Design review of a nanobody against a Jaapia argillacea DRBM domain-containing protein

The starting design was a nanobody modelled along a strand of its target, a DRBM domain-containing protein from Jaapia argillacea MUCL 33604. All structures and outcomes here are computed predictions, untested by experiment.

Target sequence: MPKRPTTNRTALSNLLQGRRETNLLVWEDTVVGPAHNPLWTSVVIFNDKECGRASGPTKNDAREAAAGQALQSMR

Starting nanobody: DVQLVESGGGLVQPGGSLRLSCAASGRSISNLVVGWFRQAPGKEREFVVAITGSGRTYDAVSLEGRFTISRDNAKNTVYLQINSLRPEDTAVYYCASSRGPSVRGVYLPENWAYWGQGTLVTVSS

Structure prediction before any mutation:
């Protein structure tokens, strides 16, 4: 049976699972542009420092890409 | 100075939803950072979400997808929408605000200037 795929957002959350430091990992989100064509930018902040940043047409797209960058920088 | 009063807490079922309100007085919060913290019995106060005057938001990653902050500047009020409630969400929820337009280390309670008295949310099994 194949394992359920893990999103970058889920992998990021799991990275700190079981540690009291999970509240040190924070999303920062902004949106610009008209409602029919928004641009979302999401930033992953760990311990008050940026460790991933991306933009996309939805908040979840931006967060997924930002989490991917954060996972790479945290290796 | 800013006075903050939370409301909307109560007893809810697991899987339910609740909206908390934080009414501000004393000055406009339109250019301040306003956020929510929570404290479960025997635990430290933990960061939940925040919103800036420009609409930028901060969320604790561990709570992803269940907690949404919004602001109504005409009412000088901030809201916390909590969805898919779980027993571990049981806590006193506190509204907090900055003194100025930004907060470094949003997850640290000591970096926030003004605090409400809290509103209790209980999620019963």
């Amino acid at each position: 049976m194949p394992k359920r795929p893990t999103t970058n957002r889920t992998a990021l959350s799991n990275l700190l699972q079981g540690r009291r430091e999970t509240n040190l990992l924070v999303w920062e989100d902004t949106v610009v542009g008209p409602a029919h064509n928004p641009l979302w930018t999401s930033v992953v902040i760990f311990n008050d420092k940026e460790c991933g940043r991306a933009s996309g047409p939805t908040k979840n797209d931006a967060r997924e890409a930002a989490a991917g960058q954060a996972l790479q920088s945290m290796r | 100075d800013v006075q903050l009063v939370e409301s909307g807490g109560g007893l809810v079922q697991p899987g339910g939803s609740l909206r908390l309100s934080c009414a501000a007085s004393g000055r406009s919060i339109s250019n301040l950072v306003v956020g929510w913290f929570r404290q479960a019995p025997g635990k430290e106060r933990e960061f939940v979400v925040a919103i800036t005057g420009s609409g930028r938001t901060y969320d604790a990653v561990s709570l992803e997808g269940r907690f949404t902050i919004s602001r109504d500047n005409a009412k000088n009020t901030v809201y916390l929408q909590i969805n898919s409630l779980r027993p571990e969400d049981t806590a006193v929820y506190y509204c907090a605000s900055s003194r100025g337009p930004s907060v470094r280390g949003v997850y640290l309670p000591e970096n926030w200037a003004y605090w409400g008295q809290g509103t209790l949310v209980t999620v019963s099994s």

Numbering is sequential along each chain, without an antibody scheme. The binder's T57, D59 and V61 formed backbone hydrogen bonds with target D29, W27 and L25, respectively. Binder F47, Y58, V61 and Y107 gathered around target V26, while R104 and G105 in CDR3 reached target D48. Every replacement was made in the binder and compared with the running best.

Mutant 1. Taken on its own, Y58L was predicted to disfavor binding strongly. In CDR2, Y58 had rested against target V26, E28 and I45 and hydrogen-bonded to E28. Leucine is hydrophobic but lacks the ring and hydroxyl, and the mutant could not be placed reliably on the target.

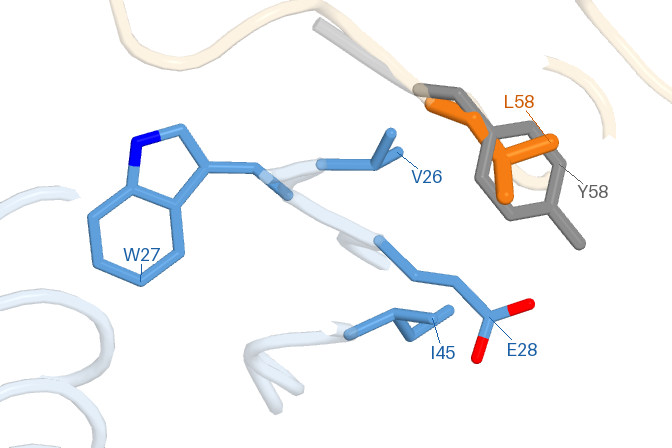
Y58L beside target V26, W27, E28 and I45, with the old side chain gray, the new one orange and the target's residues blue. These views use one predicted model apiece and draw its polar contacts as dashes; the text counts only contacts that most of the models share.

Mutant 2. Y58V was evaluated for binding, and the predicted effect was highly unfavorable. Again no dependable pose emerged. Valine is shorter still and probably could not span the surface that tyrosine covered.

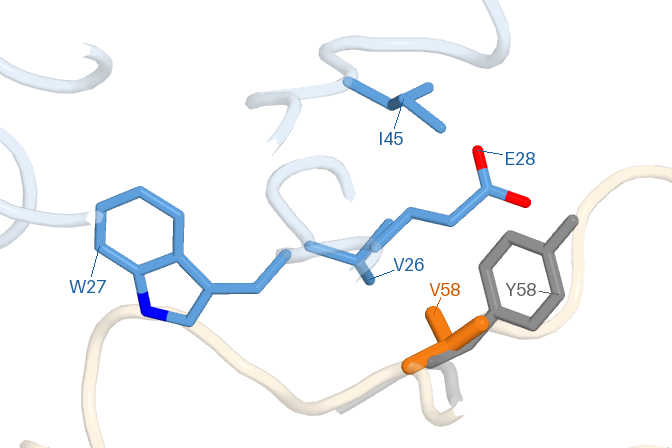
Y58V with target V26, W27, E28 and I45.

Mutant 3. The predicted affinity for L32I was improved. Neither side chain at this CDR1 position kept a steady hold on the target, so contacts did not explain the gain. Isoleucine's branching near the backbone may have steadied the loop. L32I joined the running best.

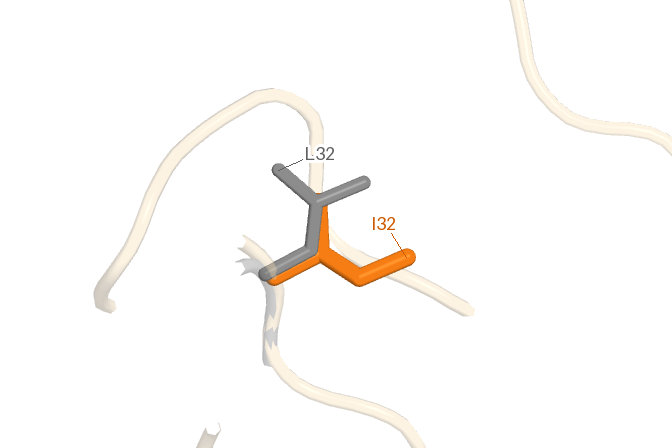
L32I, with no target residue close enough to draw.

Mutant 4. By itself, Y58E appeared to weaken modelled binding severely. The pose was again uncertain. Glutamate would put a negative charge beside target E28, but since the uncharged replacements also fared badly, losing the aromatic ring was the likelier common cause.

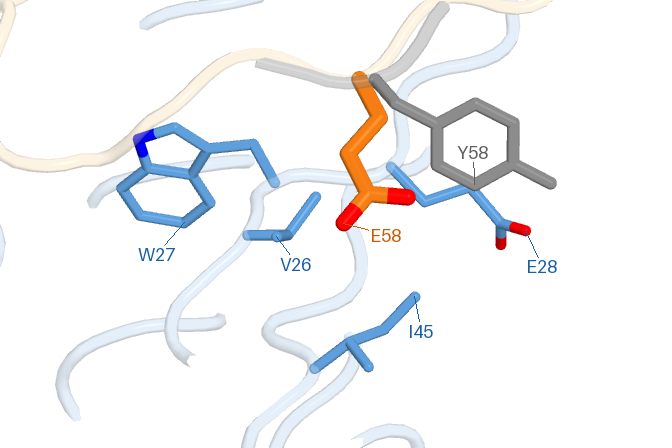
Y58E laid onto the earlier design's pose, with target V26, W27, E28 and I45.

Mutant 5. For R56H, the computed call on binding was strongly unfavorable. R56 in CDR2 had lain against target E28 and T30 and formed a salt bridge with E28. Histidine still touched T30 but offered E28 only a hydrogen bond, suggesting that this acidic spot suited a long, positively charged partner.

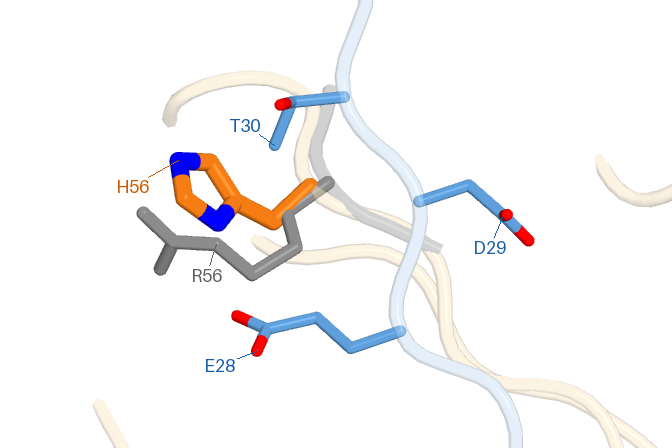
R56H with target E28, D29 and T30.

Mutant 6. Predicted affinity for Y107R was greatly improved. In CDR3, tyrosine had touched target L24, V26 and N47 and hydrogen-bonded to N47. Arginine gave up N47, kept both hydrophobic contacts and formed a salt bridge with target D48, while binder R104 lost its own bridge to that residue. Binder R56 went from resting on target T30 to hydrogen-bonding with it, and binder D59 lost its packing against target W27. Arginine's long stem and charged tip plausibly suited a hydrophobic patch bordered by an acid. Y107R was carried forward alongside L32I.

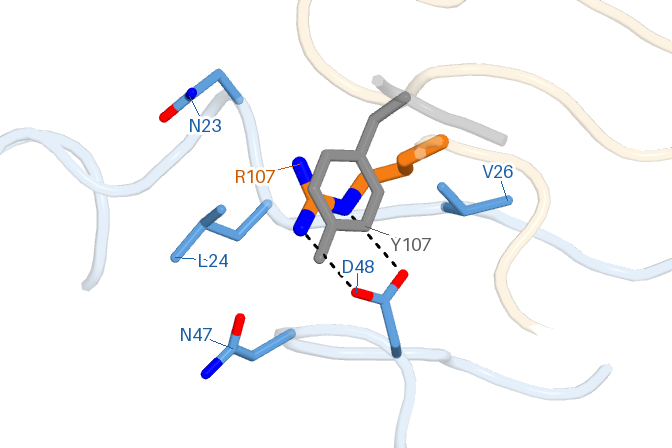
Y107R with target N23, L24, V26, N47 and D48.

Mutant 7. Taken alone, G105S appeared binding-neutral in the prediction. Serine settled against target D48, which this CDR3 glycine had only grazed, and binder S62 reached target T22. Binder Y58 lost its hydrogen bond to target E28, and binder V106 left target V26. These shifts may have offset one another, and G105 was kept.

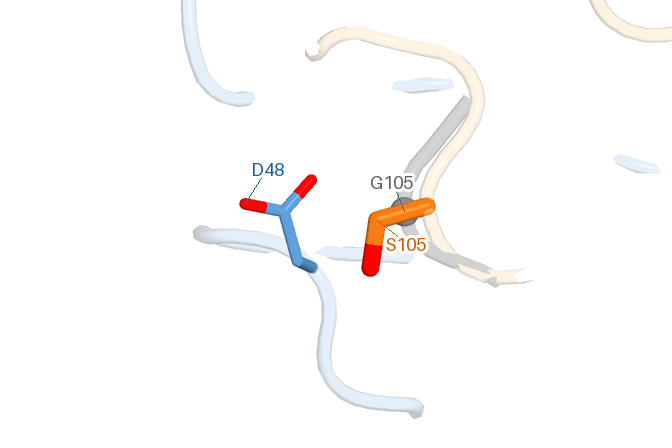
G105S with target D48.

Mutant 8. T57D was assessed, and its predicted effect on binding was unfavorable. This CDR2 position kept its backbone hydrogen bond with target D29. Binder D59 regained its packing against target W27, but binder R56 lost its hydrogen bond to target T30. Aspartate forms strands less readily than threonine and added negative charge near an acidic stretch, either of which could explain the decline.

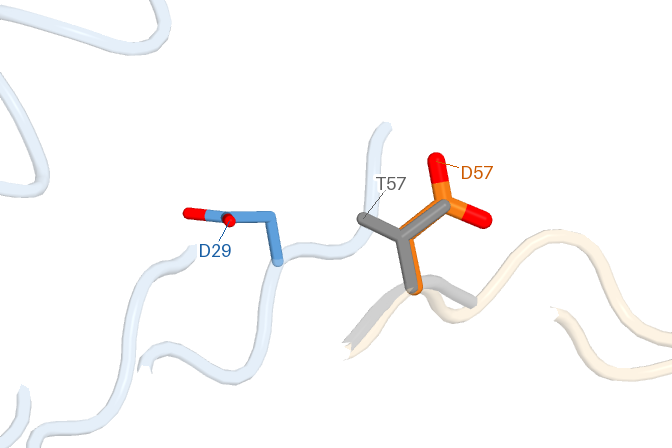
T57D with target D29.

Mutant 9. The expected affinity for G105D was compromised. Aspartate pressed against target D48, bringing like charges together. Binder R107 lost its salt bridge to D48, and framework F47 lost contact with target V26. Since serine had been tolerated here, charge was the probable cause.

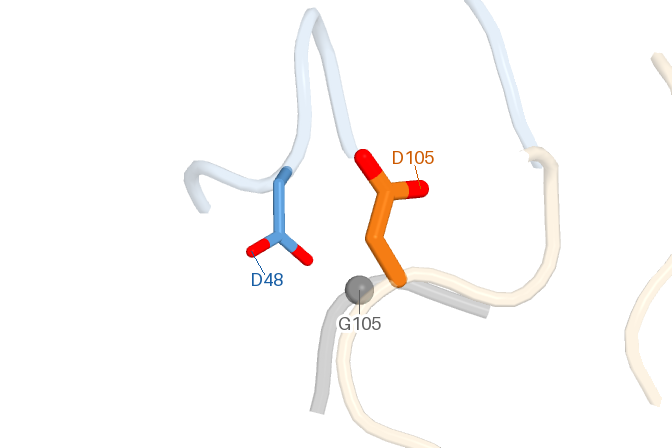
G105D with target D48.

Mutant 10. On its own, N111G made little difference to predicted binding. Neither residue at this CDR3 position touched the target consistently. Binder V106 slipped off target V26 without evident cost, and the running best was unchanged.

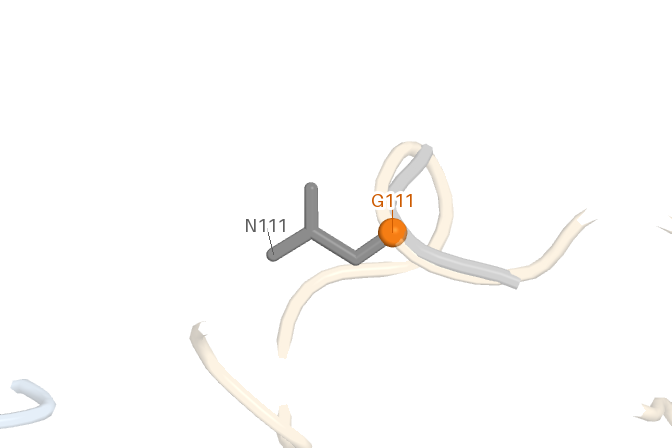
N111G, with no target residue close enough to draw.

Mutant 11. For D59S, the computed call on binding was neutral. D59 in CDR2 had formed a salt bridge with target R63 while sitting near the like-charged target D29. Serine removed both interactions and preserved the backbone hydrogen bond with target W27. The lost attraction and relieved repulsion may have cancelled, and D59 stayed.

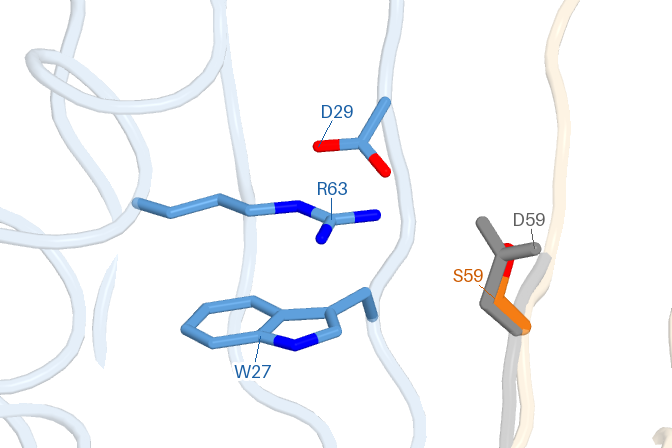
D59S with target W27, D29 and R63.

Mutant 12. Predicted affinity for V106Y was severely compromised. This CDR3 valine had lain against target V26, whereas tyrosine merely brushed target D48. Binder R107 gained a hydrogen bond to target N47, and binder R56 traded its hydrogen bond to target T30 for simple contact. The V26 contact had been lost harmlessly in other mutants, so the ring's bulk probably also disturbed the loop's fit.

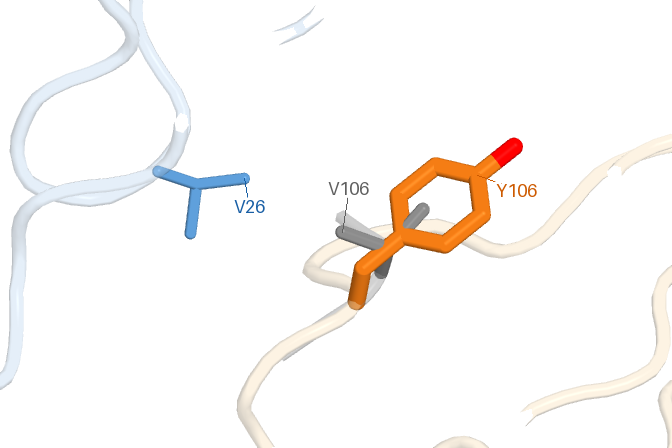
V106Y with target V26.

Mutant 13. Taken on its own, D59G was predicted to disfavor binding. Like serine, glycine kept the backbone hydrogen bond with target W27 and shed both charge interactions, so those changes did not account for the different outcome. Glycine's flexibility may have loosened the segment that pairs with the target strand.

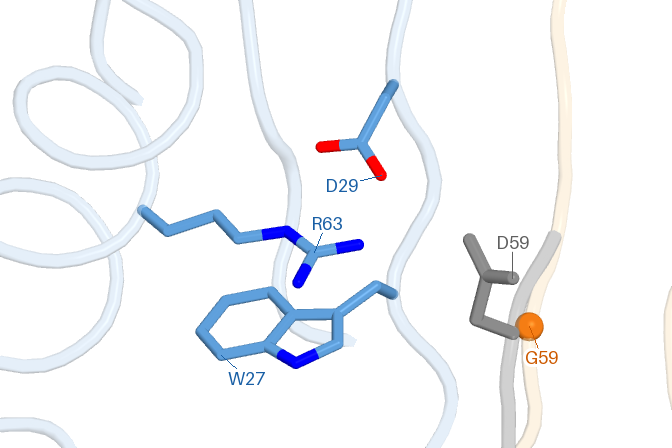
D59G with target W27, D29 and R63.

Mutant 14. G55I was evaluated, and the predicted effect on binding was neutral. This CDR2 glycine had only skimmed target D29. Isoleucine reached target T30, while binder Y58 lost its hydrogen bond to target E28. There was apparently room for bulk but no net benefit, and G55 was retained.

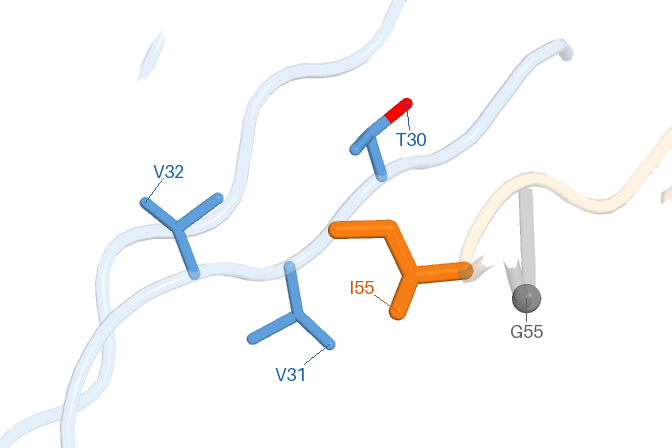
G55I with target T30, V31 and V32.

Mutant 15. Modelled affinity for V106M was sharply reduced. Methionine left target V26 and made only glancing contact with target D48. The shifts at binder R56 and R107 matched those with tyrosine, and binder D59 regained packing against target W27. Even a flexible hydrophobic side chain fared poorly, suggesting that the position needed valine's compact, branched shape.

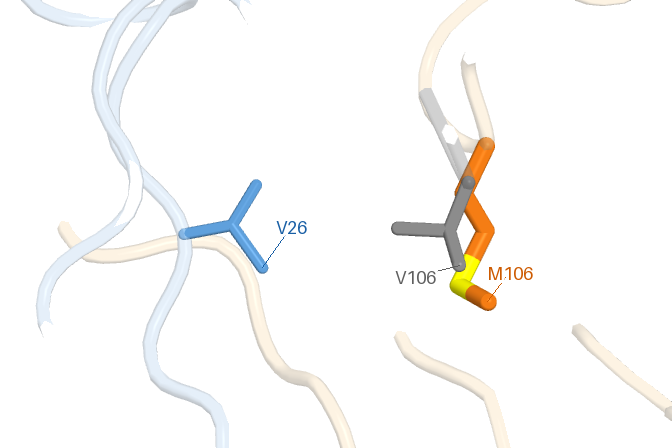
V106M with target V26.

Mutant 16. By itself, D59E left predicted binding about the same. Glutamate kept the backbone bond with target W27, the salt bridge with target R63 and the proximity to target D29. It added packing against W27 without a clear gain and was not adopted.

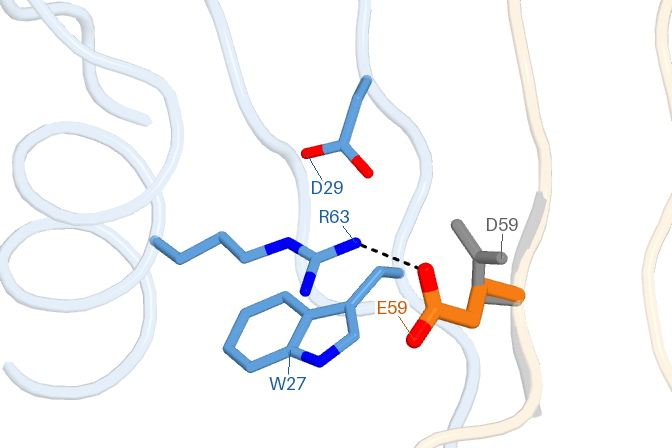
D59E with target W27, D29 and R63.

The best design overall carried L32I + Y107R. Its predicted binding was far better than that of the starting design, and its interface was modelled with confidence.

Final nanobody: DVQLVESGGGLVQPGGSLRLSCAASGRSISNIVVGWFRQAPGKEREFVVAITGSGRTYDAVSLEGRFTISRDNAKNTVYLQINSLRPEDTAVYYCASSRGPSVRGVRLPENWAYWGQGTLVTVSS

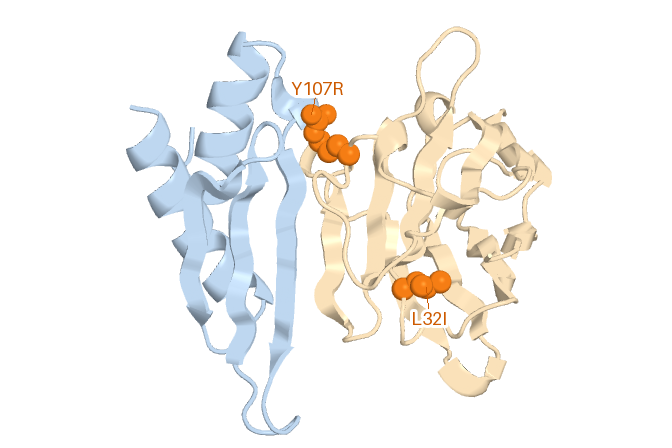
The whole final complex, with the target pale blue, the binder pale orange and the side chains changed by L32I + Y107R as orange spheres.

The predictions favored a binder that paired with the target strand through the backbones of T57, D59 and V61 and surrounded target V26 with F47, Y58, V61, V106 and the stem of R107. They favored tyrosine at binder position 58, compact valine at 106, and arginines at 56 and 107 to meet target E28 and D48. Isoleucine was preferred to leucine at binder position 32, away from the interface, while position 59 accepted aspartate, glutamate or serine. On these predictions, the binder changes to avoid were removing the ring at 58, losing the positive charge at 56, enlarging 106, placing aspartate at 57 or 105, and putting glycine at 59.